Antibody variants against a bacterial cold shock protein

The starting design is an antibody Fv that sits on the strands and neighbouring loops of a bacterial target, probable cold shock protein A.

Target sequence: MSTGDTLARSTDRGLRSGTVRWFNEDQGFGFIAPDDGSEDVFVHISEIAGDGHRCLADGQTVRFEVCRTATGDQARNVRVR

Starting design: VH: QVQLQESGPGLVKPSETLSLTCTVSGFSVVEYQSHWVRQAPGKGLEWLGVIIQIGYNVYNTPFTSRLTISVDTSKNQFSLKLSSVTAADTAVYYCARASNFTIDHWGQGTLVTVSS VL: EIVLTQSPDFQSVTPKEKVTITCRASQSVGSYLHWYQQKPDQSPKLLIKHASTLESGIPSRFSGSGSGTDFTLTINSLEAEDAATYYCQQTSSELHTFGQGTKLEIK

Backbone model:
């Protein structure tokens, strides 16, 4: 139930594509480099969609949404392509 | 206007814990990544670790068992604790802020000497 | 661990000359390679980010190039205040590393 916002300006939530920079399975987070060249986006393991293995591999192509939060942009609904 | 300043004891005895605080102004610690980097006298830069955001820390491999980096958002500070120090930990310690992992501002640095 | 090896370790240079410093990564870092300048008794300062993007406020005589494993920092028409140690840094992997540094002295 995280809103992810600080009541600032509305965030851009467009669907994006990108490549996993790295993902730390032990700590459950990593970063995605968007295909459009914008800044890397934080991803938490809880946002990785699908059943079974919730992990990402370096270099993996993904689709995701971006939500702006108080601590910066975060990926949501991350799916491996 | 962006400033970072390290503070803490300049002398630490072997086997004890080195503890430093970085006080920042001109930005909030929650908006940027908080890094610690050190430089032994006459040597190069050594990356210690980062708080990517609250609750998500990465430590350089040699330090994973000894290093803790933490943040105090109410004081707009972040800190470093390095346990079980030896003479090899003598260095100038820098706090730094980064955006997208690129460090754009550094503190002045503080020399910490580990000596009996 | 990604090792960054700079060349040369040390160079004595004359003002107004062109200076080239290289940084070689042990594996590809894409464009996630940054350059810092550290003058004697000072903190490092960011010069170039993402291989070739000049940081705001840095003189245009500084430029960076390269991708993958081979990177170059160039100082066109060196000035006396450019005497410093220069470090490359990679942020491609979770664990960041610095090169060993290149010291420039004015002759």
């Amino acid at each position: 139930m995280s809103t992810g916002d600080t009541l600032a300006r509305s965030t851009d939530r467009g669907l994006r594509s990108g490549t996993v920079r790295w993902f730390n399975e032990d700590q459950g987070f990593g970063f995605i480099a968007p295909d459009d060249g914008s800044e890397d986006v934080f991803v938490h393991i809880s946002e990785i969609a699908g059943d079974g293995h919730r992990c990402l591999a370096d270099g993996q192509t993904v689709r995701f949404e971006v939500c702006r939060t108080a601590t910066g942009d975060q990926a949501r609904n991350v799916r491996v392509r | 206007q962006v400033q970072l300043q390290e503070s803490g004891p300049g002398l630490v005895k072997p086997s004890e814990t080195l503890s430093l605080t970085c006080t920042v102004s001109g930005f909030s610690v929650v908006e940027y990544q908080s890094h610690w980097v050190r430089q032994a006298p006459g040597k190069g830069l050594e990356w210690l670790g980062v708080i990517i955001q609250i609750g998500y820390n990465v430590y350089n491999t040699p330090f994973t068992s000894r290093l803790t980096i933490s943040v105090d958002t109410s004081k707009n500070q972040f800190s470093l604790k390095l346990s079980s120090v030896t003479a090899a930990d003598t260095a100038v310690y820098y706090c730094a802020r980064a955006s997208n992992f690129t460090i754009d501002h550094w503190g002045q640095g503080t020399l910490v000497t580990v000596s009996s | 661990e990604i090792v960054l090896t700079q060349s040369p370790d040390f160079q004595s240079v004359t003002p107004k000359e062109k200076v080239t410093i290289t940084c070689r990564a042990s594996q590809s870092v894409g464009s996630y390679l940054h350059w810092y300048q550290q003058k004697p008794d000072q903190s490092p300062k960011l010069l170039i980010k993402h291989a070739s993007t000049l940081e705001s406020g840095i003189p245009s005589r500084f430029s960076g190039s390269g991708s993958g494993t081979d990177f170059t920092l160039t100082i066109n028409s060196l000035e006396a205040e450019d005497a410093a140690t220069y470090y490359c840094q990679q942020t491609s992997s979770e664990l960041h590393t610095f090169g060993q540094g290149t010291k420039l002295e004015i002759k």

Numbering is sequential along each chain. Antibody residues are marked heavy or light, and unmarked residues belong to the target. Heavy Ile52, Tyr56, Val58 and Phe101 together cover the target's aromatic patch of Trp22, Phe29, Phe31, Phe42 and His44. Heavy Asn100 lies against the acidic loop residues Glu39 and Asp40, while the light chain meets Arg21, Trp22 and Asn24. Every structure and outcome here comes from computation, not measurement.

Q: What does heavy Y56V, in CDR-H2, do?

A: Predicted binding is about the same. Valine keeps tyrosine's contacts with Phe29 and Phe42 but loses both the packing and the hydrogen bond with His44. Light Tyr32 gains a hydrogen bond to Arg21, which may compensate. The starting design remains the best design so far.

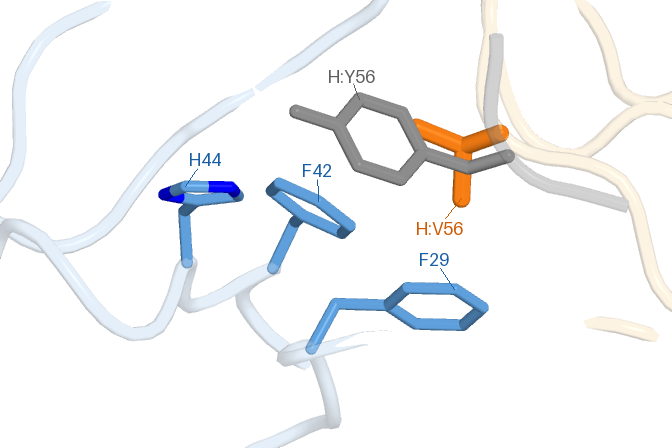
Heavy Y56V, with the old side chain gray, the new one orange, and target Phe29, Phe42 and His44 blue. Throughout, dashed lines are the polar contacts of just the one model drawn; the text follows the consensus of the predictions, so the two can differ.

Q: How does the slightly larger isoleucine fare, in heavy Y56I?

A: Again the predicted effect is neutral, and the swap is not kept. Isoleucine also covers Phe29 and Phe42 without reaching His44, and heavy Asn57 loses its backbone hydrogen bond to Gln27. Tyrosine's extra contacts seem to bring little net benefit.

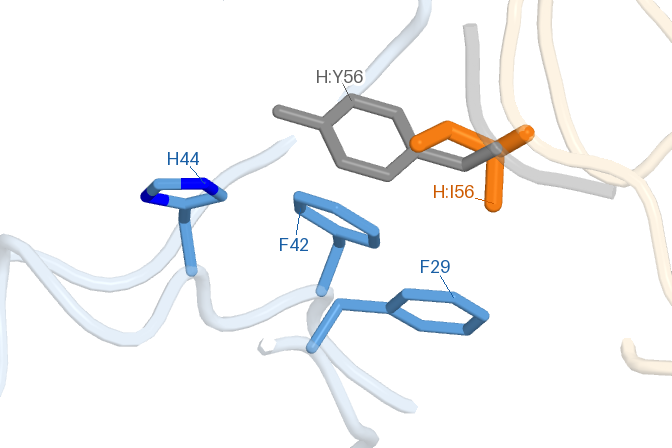
Heavy Y56I beside target Phe29, Phe42 and His44.

Q: What about light Y32L, in CDR-L1?

A: This design is predicted to bind more weakly. Leucine still rests against Arg21, while heavy Tyr56 loses its hydrogen bond to His44. A flat aromatic ring may suit arginine's charged group better than a branched aliphatic chain does.

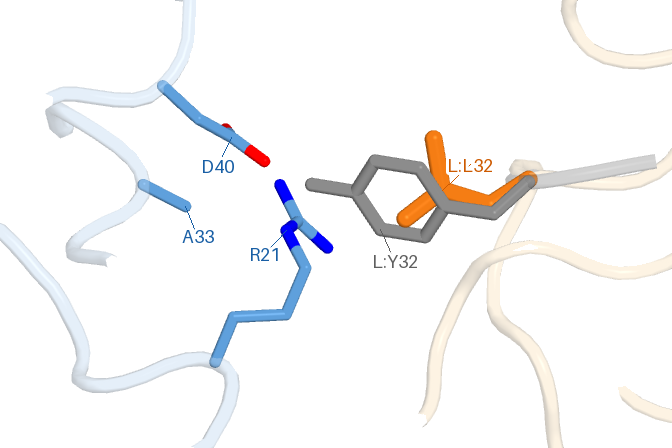
Light Y32L with target Arg21, Ala33 and Asp40.

Q: What follows from light E94Y, in CDR-L3?

A: The modelled interaction gets weaker. Glutamate lies against Trp22 and Asn24 and hydrogen bonds to the latter, whereas tyrosine keeps only Trp22. The bond from heavy Tyr56 to His44 also goes. The carboxylate is probably a better partner for the target's asparagine amide.

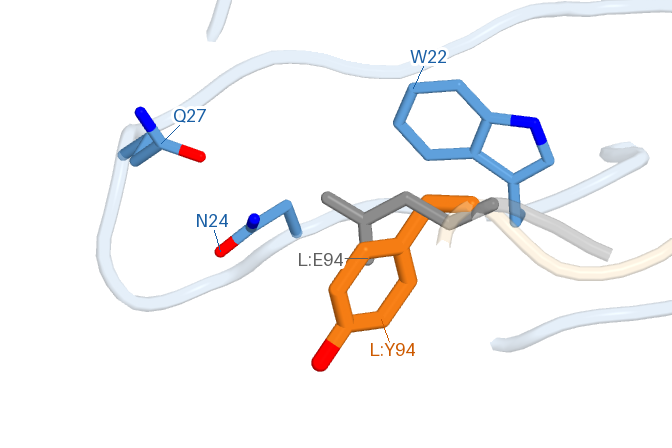
Light E94Y near target Trp22, Asn24 and Gln27.

Q: How does the complex respond to heavy V58P, in CDR-H2?

A: The swap is predicted to destabilize it severely. Valine sits against Phe29, but the proline design cannot be placed reliably on the target, so its contacts are unknown. Proline restricts the backbone and lacks an amide hydrogen, which could distort this part of the CDR.

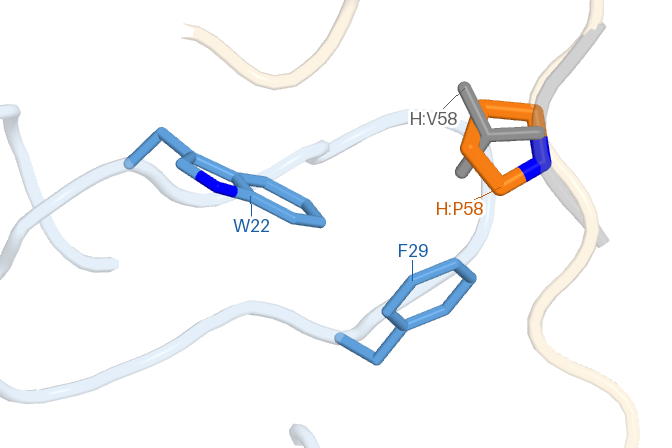
Heavy V58P laid onto the earlier design's pose, with target Trp22 and Phe29.

Q: What does a much larger side chain do in CDR-L3, with light S93W?

A: The modelled interaction hardly changes, so serine stays. It only grazes Trp22, and tryptophan merely brushes Trp22 and Asp58, while heavy Tyr56 loses its hydrogen bond to His44. The position appears too peripheral for added bulk to count.

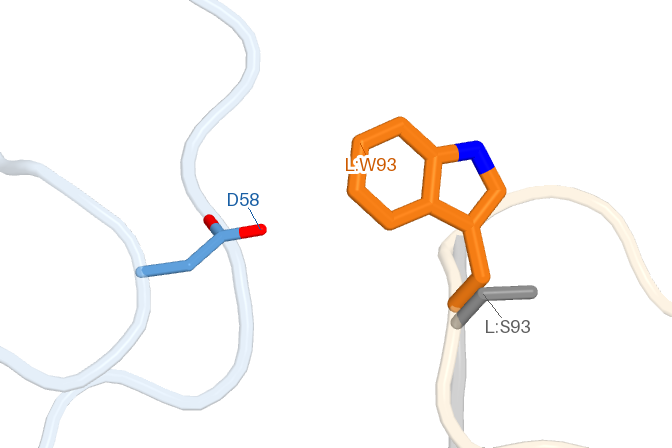
Light S93W and target Asp58.

Q: What happens with a positive charge in CDR-H3, through heavy N100K?

A: The predicted effect is negative. Asparagine touches both Glu39 and Asp40, but lysine touches only Glu39, and the bond between heavy Tyr56 and His44 is lost. Although the target loop is acidic, fit seems to matter more than charge at this position.

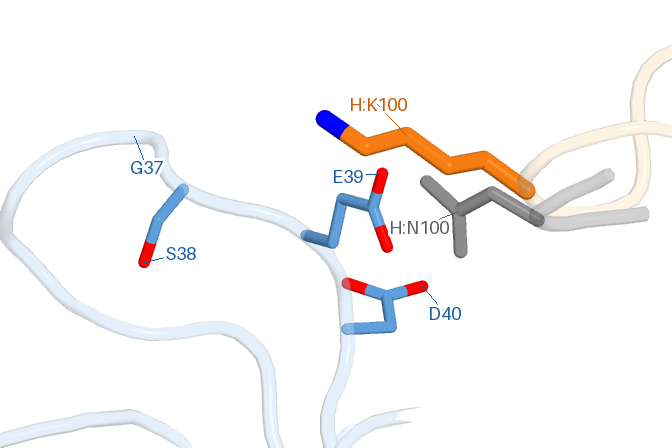
Heavy N100K alongside target Gly37, Ser38, Glu39 and Asp40.

Q: What comes of removing a hydroxyl, with heavy Y56F?

A: The design is predicted to bind more tightly and becomes the best design so far. Phenylalanine keeps the packing against Phe29, Phe42 and His44 without the hydrogen bond, and heavy Asn100 loses touch with Glu39. Perhaps the ring is useful but partly burying a hydroxyl cancels its benefit, which would explain why valine and isoleucine match tyrosine.

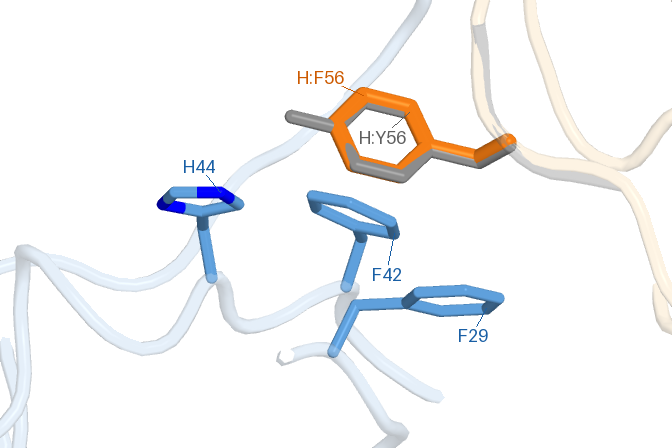
Heavy Y56F among target Phe29, Phe42 and His44.

Q: With heavy Phe56 in place, what does heavy F101H do in CDR-H3?

A: It is predicted to stabilize the complex and is carried forward. Histidine retains phenylalanine's contact with Phe31 and adds packing and a hydrogen bond with Asp40. Heavy Asn100 regains Glu39 and bonds to the backbone of Asp40, while heavy Ile52 reaches Phe42. A polar ring plausibly suits this border between aromatic and acidic surfaces.

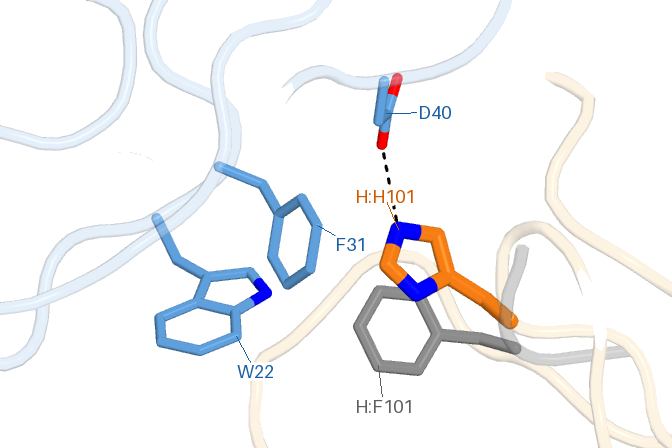
Heavy F101H with target Trp22, Phe31 and Asp40.

Q: How does heavy F56L compare with this new best design so far?

A: It is expected to be a weaker binder. Leucine meets Phe29 and Phe42 but gives up His44, and heavy Ile52 loses Trp22. Hydrophobicity alone apparently cannot replace the reach of the ring.

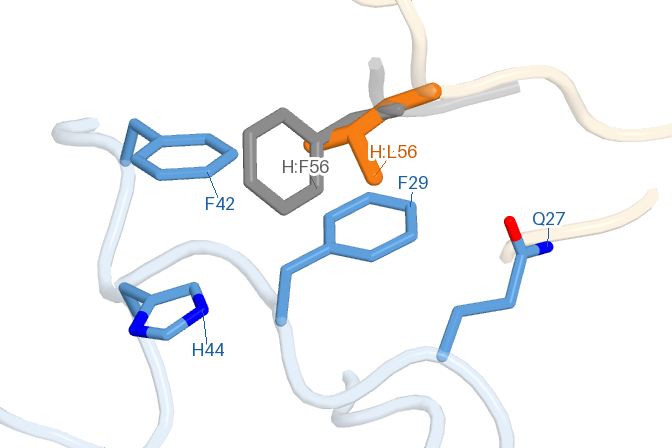
Heavy F56L near target Gln27, Phe29, Phe42 and His44.

Q: And if the hydroxyl returns, with heavy F56Y?

A: Predicted binding weakens, so phenylalanine stays. Tyrosine touches the same three target residues, this time with no hydrogen bond to His44, and heavy Ile52 loses Phe42. This fits the idea that the hydroxyl carries a cost.

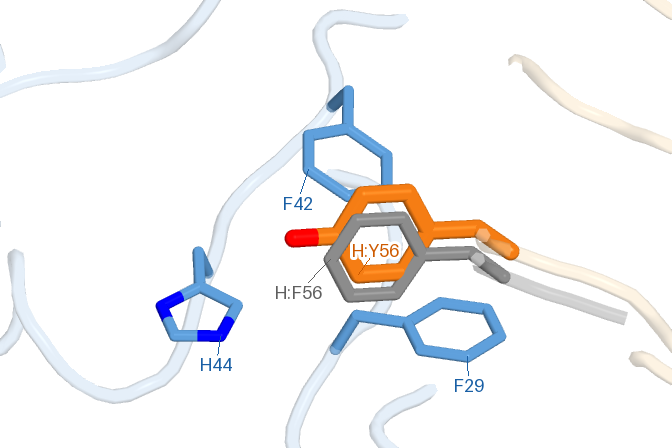
Heavy F56Y beside target Phe29, Phe42 and His44.

Q: What does arginine do in CDR-H3, as heavy N100R?

A: The swap is predicted to destabilize the complex. Arginine forms a salt bridge with Glu39, and heavy His101 gains a hydrogen bond to Arg21, but asparagine's bond to the Asp40 backbone disappears. As with lysine, letting go of Asp40 seems to cost more than the charge returns.

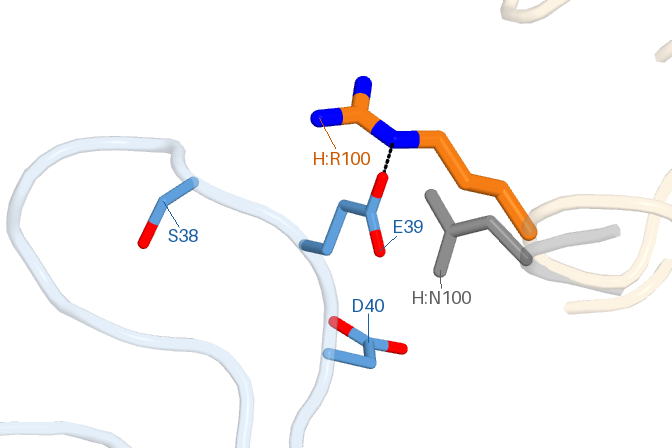
Heavy N100R with target Ser38, Glu39 and Asp40.

Q: What is the effect of heavy Q33W, in CDR-H1?

A: The modelled interaction gets much weaker. Tryptophan presses against Phe31, which glutamine only skims, and hydrogen bonds appear from heavy Gln53 to Thr71 and from the light Ser92 backbone to Arg21. However, heavy Ile52 loses Trp22 and Phe42, and heavy Asn100 loses Glu39. The large ring may wedge its neighbours away from the target.

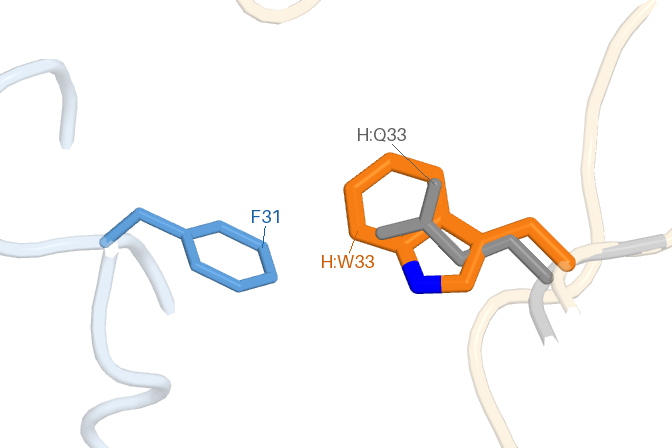
Heavy Q33W next to target Phe31.

Q: How does heavy S99R, in CDR-H3, turn out?

A: This design is expected to be a stronger binder, and the swap is kept. Serine has no lasting contact with the target, whereas arginine lies against Glu39 and forms a salt bridge with it. The likely difference from heavy N100R is that the charge pair is added while heavy Asn100 keeps its backbone partner.

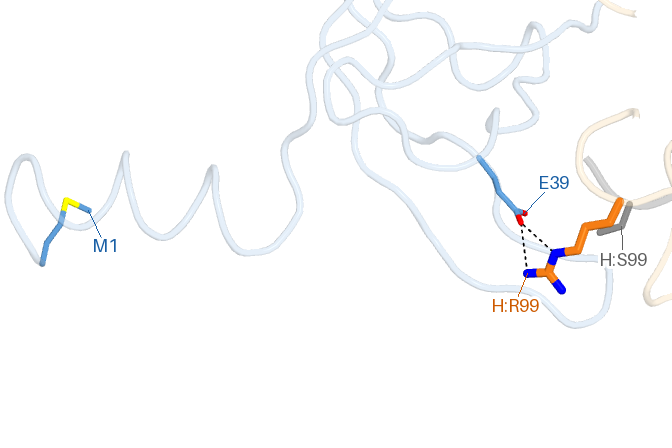
Heavy S99R with target Met1 and Glu39.

Q: What does moving a side-chain branch do in CDR-H2, with heavy I52L?

A: Predicted binding stays about level, and isoleucine is retained. Leucine keeps Trp22, Phe29 and Phe31 but misses Phe42, suggesting some tolerance in the shape of this hydrophobic side chain.

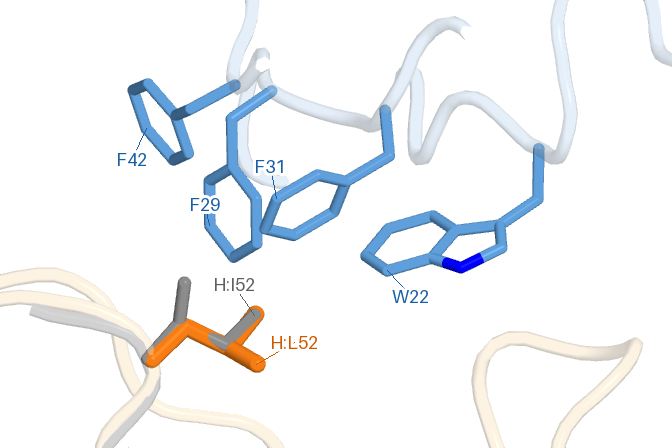
Heavy I52L among target Trp22, Phe29, Phe31 and Phe42.

Q: What about a smaller polar residue in CDR-H3, heavy N100S?

A: The predicted effect is negative. Serine makes only glancing contact with Glu39 and Asp40, losing asparagine's packing and its bond to the target backbone. It is probably too short to span the gap.

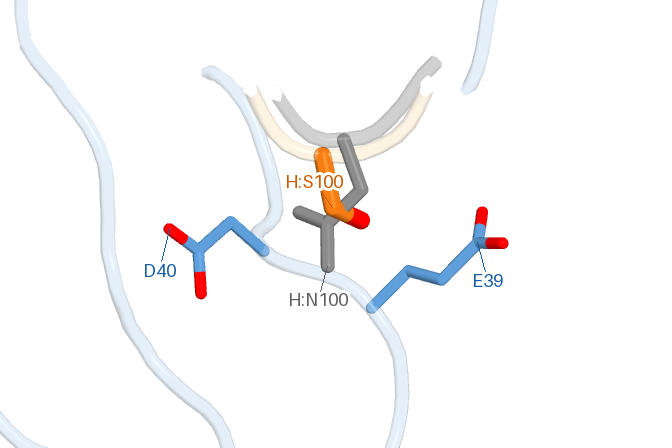
Heavy N100S near target Glu39 and Asp40.

The best design overall carries heavy Y56F+S99R+F101H. It is predicted to bind far more tightly than the starting design, and its interface is modelled with confidence.

Final design: VH: QVQLQESGPGLVKPSETLSLTCTVSGFSVVEYQSHWVRQAPGKGLEWLGVIIQIGFNVYNTPFTSRLTISVDTSKNQFSLKLSSVTAADTAVYYCARARNHTIDHWGQGTLVTVSS VL: EIVLTQSPDFQSVTPKEKVTITCRASQSVGSYLHWYQQKPDQSPKLLIKHASTLESGIPSRFSGSGSGTDFTLTINSLEAEDAATYYCQQTSSELHTFGQGTKLEIK

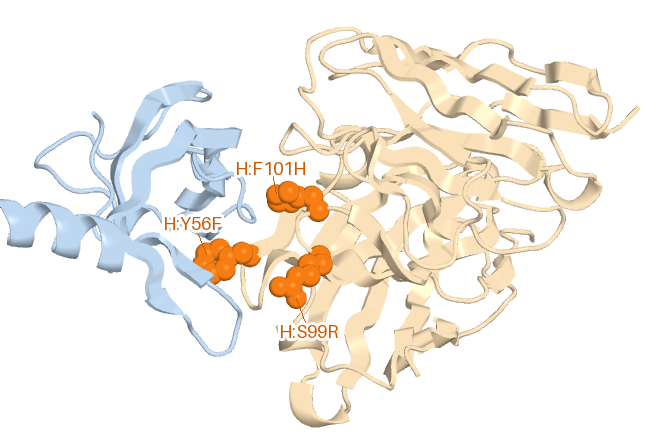
The whole final complex, with the target pale blue, the binder pale orange and the side chains that differ from the start as orange spheres.

Against this target, the predictions favor nonpolar cover for the aromatic patch: isoleucine or leucine at heavy 52, valine at heavy 58, and phenylalanine at heavy 56 to span Phe29, Phe42 and His44. At the acidic loop they favor precisely placed polar partners, with heavy Arg99 pairing with Glu39, heavy Asn100 bonding to the Asp40 backbone, and heavy His101 linking Phe31 and Asp40. They also favor keeping light Tyr32 against Arg21 and light Glu94 against Trp22 and Asn24.

The predictions disfavor proline at heavy 58 and tryptophan at heavy 33 most strongly. They also argue against tyrosine or aliphatic residues in place of heavy Phe56, leucine at light 32, tyrosine at light 94, and replacing heavy Asn100 with serine or a long basic residue, even one that gains a salt bridge.